# Substitutions in a minibinder against a UVR domain-containing protein

The target was a UVR domain-containing protein from Bacteroidota: MQELKGFYDIQKMLLEPRHLFHCAEMMGSSINDQGEKLIDEKARKQYQQKILELQNDIYEAENTSDFVTAEKLQAEYDQLVEHLSRSLGLKGKTRETGGTIEKARSAITWRIRNAIARIEQHHPLLGAHLSNAIKTGILCSYQPDREVNWVTS

The starting binder was a 94-residue miniprotein: MKKEKFRKGLEKIGATLIKNGVADPESAEKIVRKAAEYVDSDGDVTLTFKVENDGKEFEVSIILFKDGDQVFIISVVATENIFEPLEKFNVRRN

A model of the two together, with the target as the first chain:
Amino acid sequence: MQELKGFYDIQKMLLEPRHLFHCAEMMGSSINDQGEKLIDEKARKQYQQKILELQNDIYEAENTSDFVTAEKLQAEYDQLVEHLSRSLGLKGKTRETGGTIEKARSAITWRIRNAIARIEQHHPLLGAHLSNAIKTGILCSYQPDREVNWVTS
Amino acid sequence: MKKEKFRKGLEKIGATLIKNGVADPESAEKIVRKAAEYVDSDGDVTLTFKVENDGKEFEVSIILFKDGDQVFIISVVATENIFEPLEKFNVRRN
Repeated sequence: MQELKGFYDIQKMLLEPRHLFHCAEMMGSSINDQGEKLIDEKARKQYQQKILELQNDIYEAENTSDFVTAEKLQAEYDQLVEHLSRSLGLKGKTRETGGTIEKARSAITWRIRNAIARIEQHHPLLGAHLSNAIKTGILCSYQPDREVNWVTS
Repeated sequence: MKKEKFRKGLEKIGATLIKNGVADPESAEKIVRKAAEYVDSDGDVTLTFKVENDGKEFEVSIILFKDGDQVFIISVVATENIFEPLEKFNVRRN
């Protein structure tokens, strides 16, 4: 178990609502083996905006039972996430069992969900909020359905 | 060393409670002092305080998560109804 690391992951996400953190970055691994990022911050923000738009569009399609549209949008989302991963220097390994990105995704998901479960034991309403608002996967984020004010030290 | 960081974290929580109108200085100091008694506890701790300030009632929860010498602190501020699952949620965390 990653003792307190999941709590620090959650803290980071709460400070930047709706920001998409790549699981490899959260593990502290160098995404660019050459020591520098392959994508500038402006391009990264454009990817994040498009991915967030797709997430909302998928949610709306599912809520209106338009599953054909939802499937099409999910495919677009998956392609964009894979492209972002490659642009961050993680070429071609997102789908392989035991690959670097998959190991990071699995480890990050587990330690975040474990931390949320631990919070829920002590504060069920906060745990439920975090369970619903924290999205895990290759991209992790805090996406609350209403405004919440966080103060961190 | 861990005790100094722990106390600084609690002091920041206390200052935040005052700044946001949740607690007066006396109440914030009591919360900080009580939570500080648990710096060396063997497990996770939840402390809940009911606080009144300016005619408003708040519930402040301080949760201490322990891992050996390390502690992670979560503070949560709620009014009487803020944690009803469908209405409104306002959370403060240090």

All structures and binding outcomes here are computer predictions, not measurements.

1. The first mutant, Ile82Glu, changed a residue in the binder's fourth strand that had no steady target contact. It was predicted to bind better and became the parent sequence, the best design so far. The glutamate made no steady contact either, so the contacts left the gain unexplained.

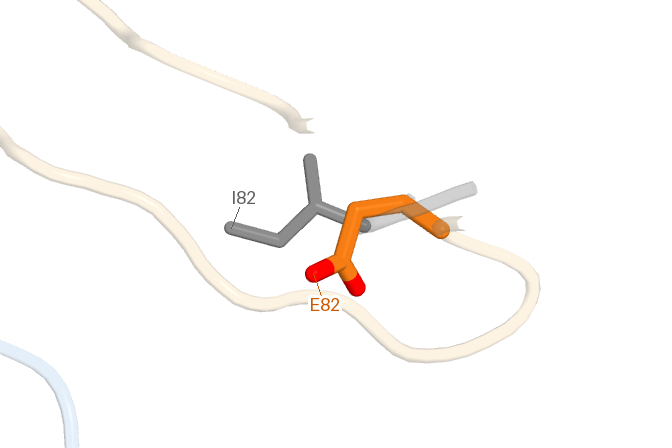
Ile82Glu, with no target residue near enough to draw; close-ups show old side chains in gray, new ones in orange and target residues in blue. The close-ups each come from a single predicted structure, whose polar contacts are dashed; the discussion ignores those that don't recur across predictions.

2. In Asp44Val+Asn90Ser, the loop residue Asp44 had formed a salt bridge with target Arg118 and rested against His122, while Asn90 had only grazed target Val151. The pair was predicted to be strongly deleterious. No reliable bound arrangement emerged. Losing the charge pair was a plausible cause, though neither substitution was tested alone.

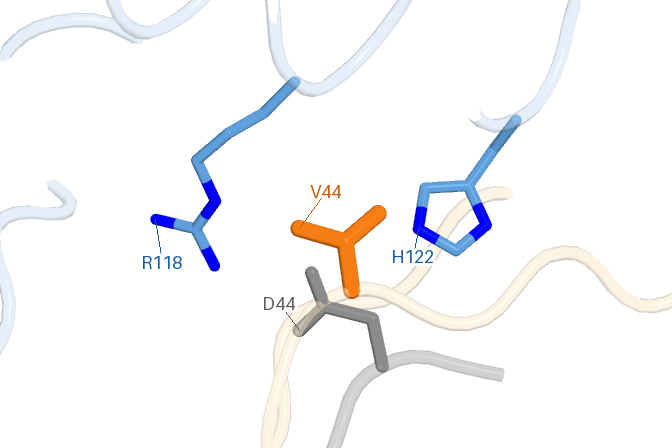
Asp44Val laid onto the parent's pose, with target Arg118 and His122.

3. Phe65Tyr added a hydroxyl to a strand 2 ring that sat among target Phe7, Arg118, Ile119 and His122. This mutant was predicted to bind far worse. The model could not place it with confidence, suggesting that the site lacked room or a hydrogen-bond partner for the hydroxyl.

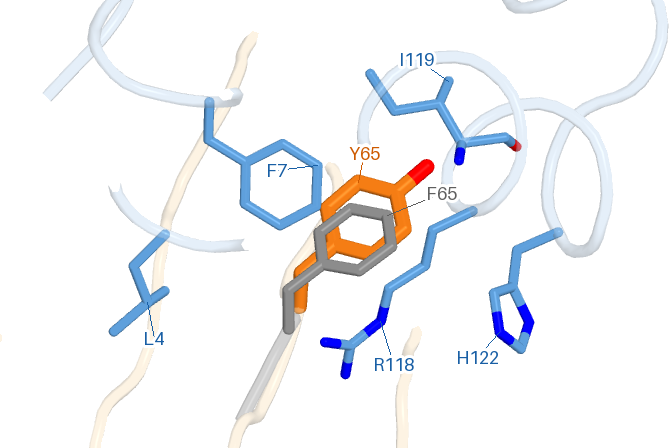
Phe65Tyr with target Leu4, Phe7, Arg118, Ile119 and His122.

4. Glu87Gln+Lys88Met removed neighboring charges from strand 4, where Glu87 had brushed target Val148 and Asn149, and Lys88 just Asn149. Predicted to bind better, it became the parent sequence. The binder shifted, bringing Gln87 against target Val151. Met88 lay against target Phe7, Ile10, Gln11, Leu14 and Trp150, and formed a backbone hydrogen bond with Val151. Elsewhere, binder Ile63 reached target His123, Gln70 hydrogen-bonded to target Tyr8, and the Phe83 backbone to target Arg146. Uncharged side chains probably let the strand settle onto this largely nonpolar surface.

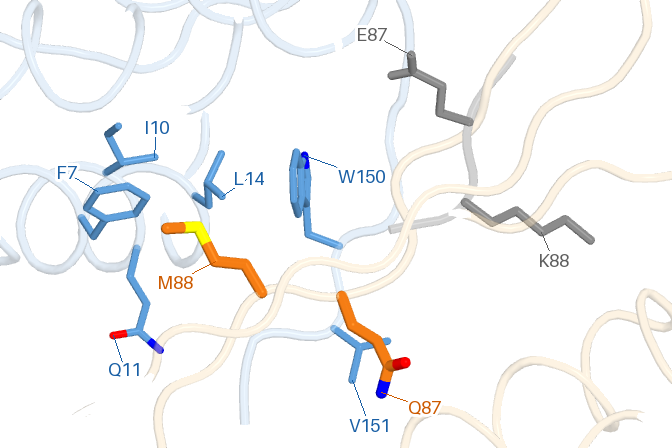
Glu87Gln+Lys88Met, with the old binder laid onto the new pose, beside target Phe7, Ile10, Gln11, Leu14, Trp150 and Val151.

5. Next came Phe65Tyr+Lys66Arg+Pro85Tyr+Met88Val. Phe65 and Met88 had occupied the sites just described, the Lys66 backbone had bonded to target Arg118, and Pro85 had touched target Leu126, Val148 and Trp150. The combination was predicted to bind much worse. Tyr65 kept the ring's contacts, but Arg66 and Tyr85 made only glancing ones, and Val88 retained just the backbone bond. Tyr65 was a suspect, having been unfavorable alone, though the lost packing may have contributed.

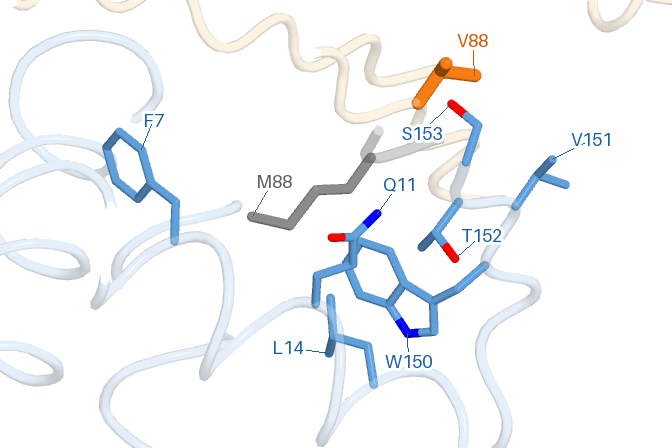
Met88Val with target Phe7, Gln11, Leu14, Trp150 and Val151.

6. Asn90Gln lengthened a strand 4 amide that now rested on target Tyr8. The substitution was predicted to be neutral and was not kept. Gln90 gained a hydrogen bond to Tyr8 while binder Gln70 lost its own, so one bond may simply have replaced another.

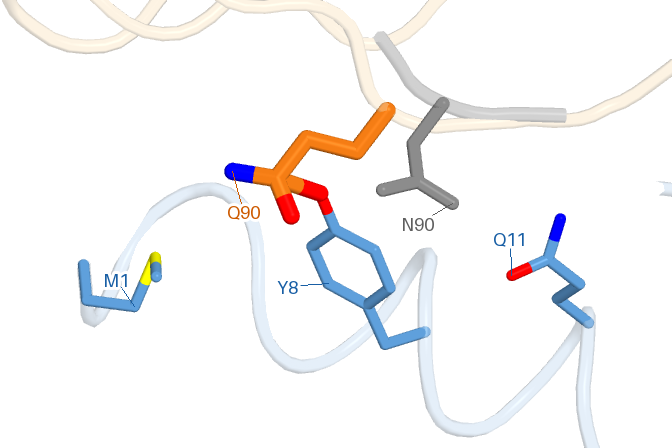
Asn90Gln with target Met1, Tyr8 and Gln11.

7. In Gln70Lys+Thr79Lys+Leu86Ile+Met88Phe, Gln70 had bonded to target Tyr8, Thr79 had lacked steady contact, Leu86 had paired its backbone with target Val151, and Met88 had lain between the target's first helix and Trp150. Predicted binding was about the same, and the parent sequence stayed. The new residues touched the target lightly at most, although binder Ile74 gained target Phe7. Apparently Met88's extensive packing was dispensable, at least in this combination.

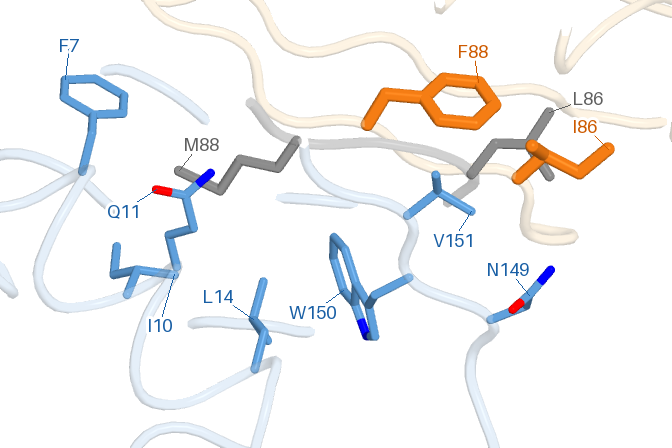
Leu86Ile and Met88Phe with target Phe7, Ile10, Gln11, Leu14, Asn149, Trp150 and Val151.

8. Phe72Lys replaced a strand 3 ring that had covered target Leu4, Phe7, Tyr8 and Gln11. It was predicted to be highly deleterious. Lysine only skimmed Leu4, and the binder lost both Gln70's bond to target Tyr8 and Glu84's salt bridge with target Arg146. A charge was probably poorly accommodated on this mostly hydrophobic patch.

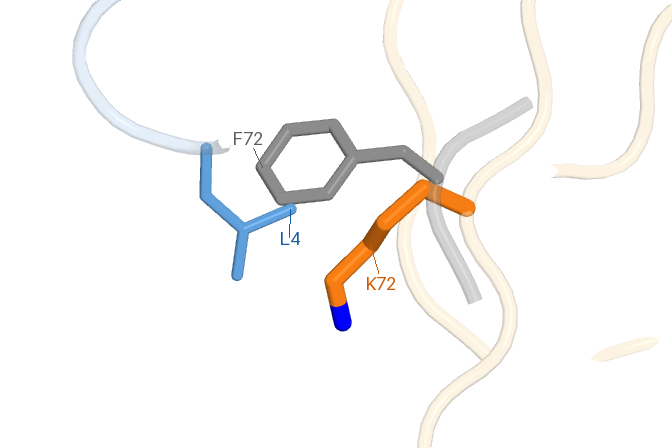
Phe72Lys beside target Leu4, with the old binder laid onto the new pose.

9. Phe89Val shrank a strand 4 residue that had originally packed against target Leu126, His129 and Val148, but now merely brushed Gln11 and Ser153. The prediction was neutral, leaving the parent sequence in place. Valine made the same faint contacts, suggesting that the ring contributed little in the shifted pose.

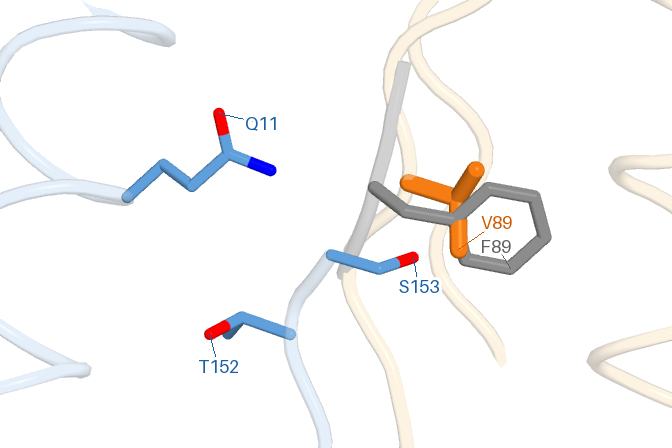
Phe89Val with target Gln11, Thr152 and Ser153.

10. Phe72Asn put a small, uncharged amide in place of the ring over target Leu4, Phe7, Tyr8 and Gln11. This mutant was predicted to bind worse, though the drop was smaller than with lysine. Asn72 held only Phe7, and a new salt bridge between binder Asp67 and target Arg118 did not compensate. Polarity again seemed a poor match for this patch.

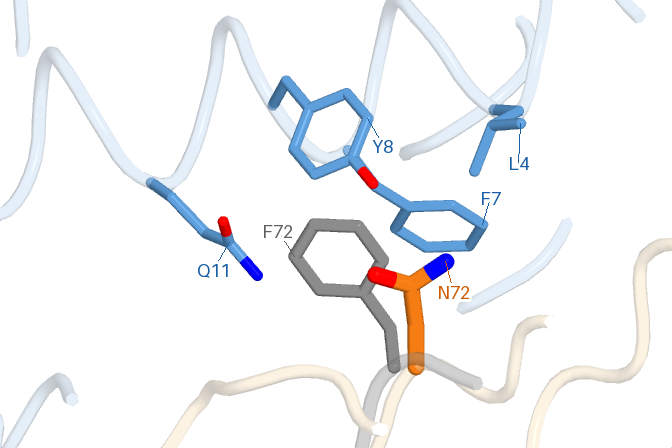
Phe72Asn with target Leu4, Phe7, Tyr8 and Gln11.

11. Ser61Pro+Phe65Tyr altered strand 2, where Ser61 had lightly touched target His123 and Phe65 had nestled among target Phe7, Arg118, Ile119 and His122. Far worse binding was predicted, and no dependable complex resulted. Proline removes a backbone hydrogen-bond donor and may have disturbed the sheet, but Tyr65 alone had already produced a similar loss.

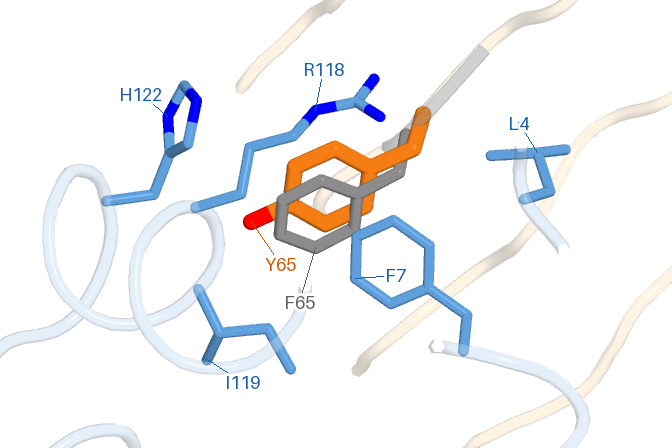
Phe65Tyr with target Leu4, Phe7, Arg118, Ile119 and His122.

12. Phe83His changed a strand 4 ring that had lain on target Leu125, Leu126 and His129, with its backbone bonded to Arg146. It was predicted to be neutral and was set aside. The more polar histidine kept only Leu125, and binder Glu84 lost its salt bridge. The contacts did not explain why this cost so little.

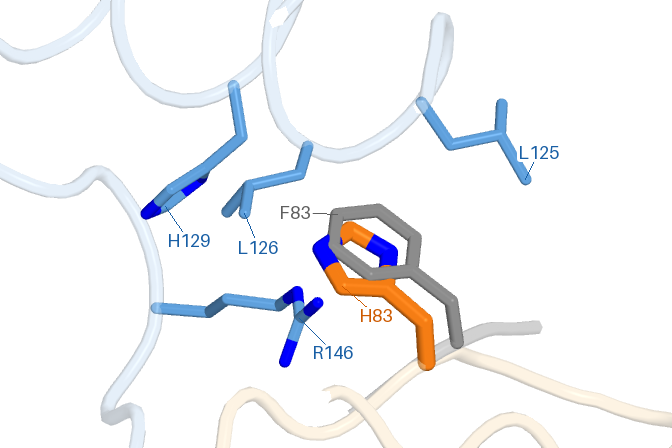
Phe83His with target Leu125, Leu126, His129 and Arg146.

13. Asp67Lys reversed the charge of a strand 2 residue resting on target Leu4. It was predicted to bind about as well as the parent sequence, which was retained. Lys67 kept Leu4 and formed a salt bridge with target Glu3. Lost contacts with target His122 and His123 elsewhere may have offset that gain.

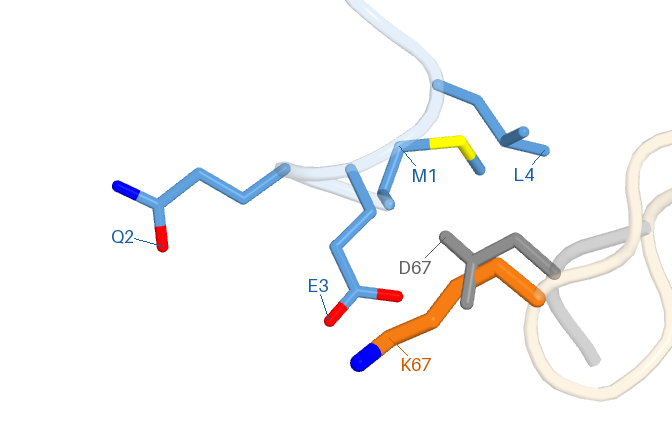
Asp67Lys with target Met1, Gln2, Glu3 and Leu4.

14. In Thr46Leu+Phe72Trp+Glu84Lys+Gln87Phe, Thr46 of strand 1 had hydrogen-bonded to target His122, and Glu84 had paired with target Arg146. Phe72 had covered the target's Leu4-to-Gln11 patch, and Gln87 had touched its Val151. The set was predicted to be strongly deleterious. Trp72 and Phe87 kept their predecessors' partners, but Leu46 could not make the hydrogen bond and Lys84 had no steady contact. Those polar losses were plausible causes, although tryptophan's bulk could not be excluded.

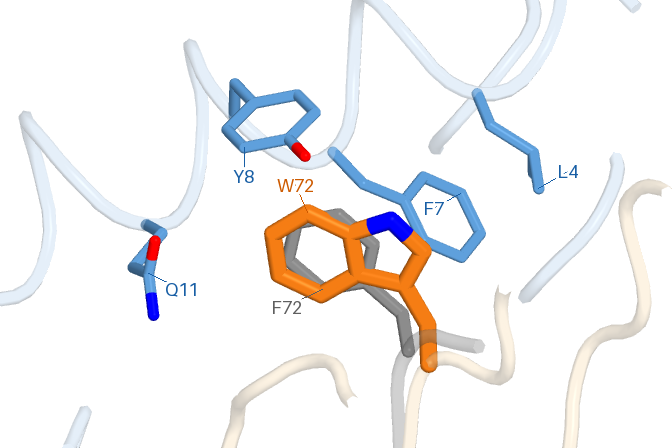
Phe72Trp with target Leu4, Phe7, Tyr8 and Gln11.

15. Ile63Leu+Phe72Ala+Pro85Leu+Asn90Phe spanned three strands. On the target, Ile63 had touched His122 and His123; Phe72, Leu4, Phe7, Tyr8 and Gln11; Pro85, Leu126, Val148 and Trp150; and Asn90, Tyr8. The mutant was predicted to bind better and became the parent sequence. Ala72 retained target Leu4 and Phe7, while Phe90 spread over Phe7, Tyr8 and Gln11. Leu63 kept target His123, Leu85 met target Val151, and binder Glu82 replaced Glu84 as Arg146's partner. Alanine may have made room for a ring arriving from position 90, keeping the patch under nonpolar cover, but no substitution was isolated.

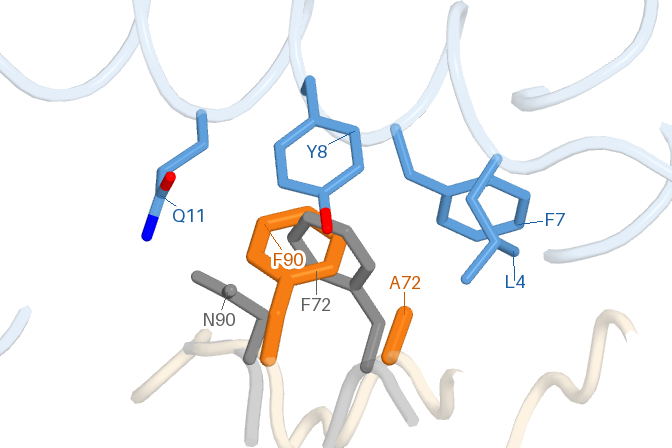
Phe72Ala and Asn90Phe with target Leu4, Phe7, Tyr8 and Gln11.

16. Asn20Tyr changed a residue in the binder's first helix that had no steady target contact. The substitution was predicted to be neutral and was not adopted. Tyr20 reached target Val151, perhaps adding little because binder Thr16, Leu85 and Gln87 already touched it.

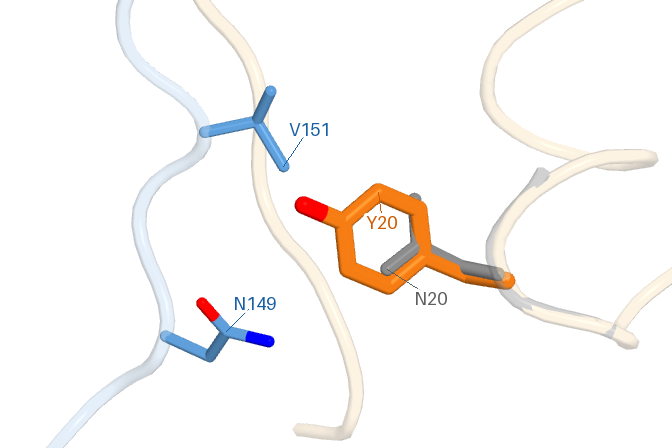
Asn20Tyr with target Asn149 and Val151.

The best design was mutant 15, which also carried Ile82Glu and Glu87Gln+Lys88Met. It had a confidently modelled interface and was predicted to bind far better than the starting binder.

Its sequence was: MKKEKFRKGLEKIGATLIKNGVADPESAEKIVRKAAEYVDSDGDVTLTFKVENDGKEFEVSILLFKDGDQVAIISVVATENEFELLQMFFVRRN

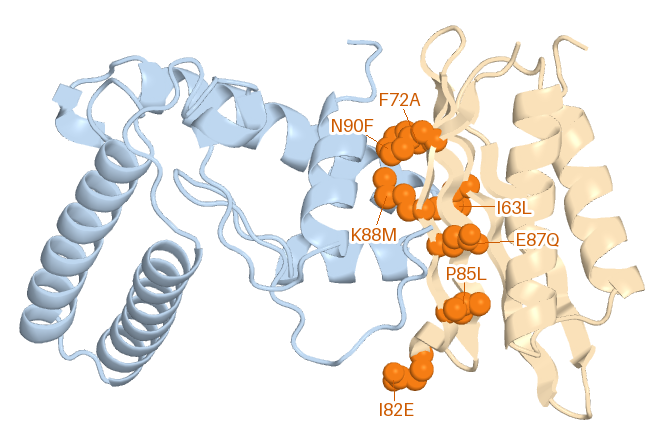
The final complex, with the target in pale blue, the binder in pale orange and side chains that differ from the start as orange spheres.

For this target, the predictions favored a binder sheet with a largely nonpolar face. Phe65 sat among target Phe7, Arg118, Ile119 and His122, flanked by Leu63, Ile74 and Val76 against target Ile119, His123 and Leu126. The target's Leu4, Phe7, Tyr8 and Gln11 favored hydrophobic cover, from either Phe72 or Ala72 together with Phe90. Uncharged residues at binder positions 85 to 88 followed the target's Val148-to-Val151 loop, with backbone hydrogen bonds from Leu86, while Met88 reached Phe7 and Gln11.

The best design also kept polar partners: Asp44 for target Arg118, Thr46 for His122 and Glu82 for Arg146, although their individual contributions were not established. Binder positions 20, 67, 83 and 89 tolerated the replacements tried, and an extra contact alone did not ensure better predicted binding. The predictions argued most clearly against tyrosine at 65 and lysine or asparagine at 72, and more tentatively against removing the polar side chains at 44 and 46 or reversing the charge facing target Arg146.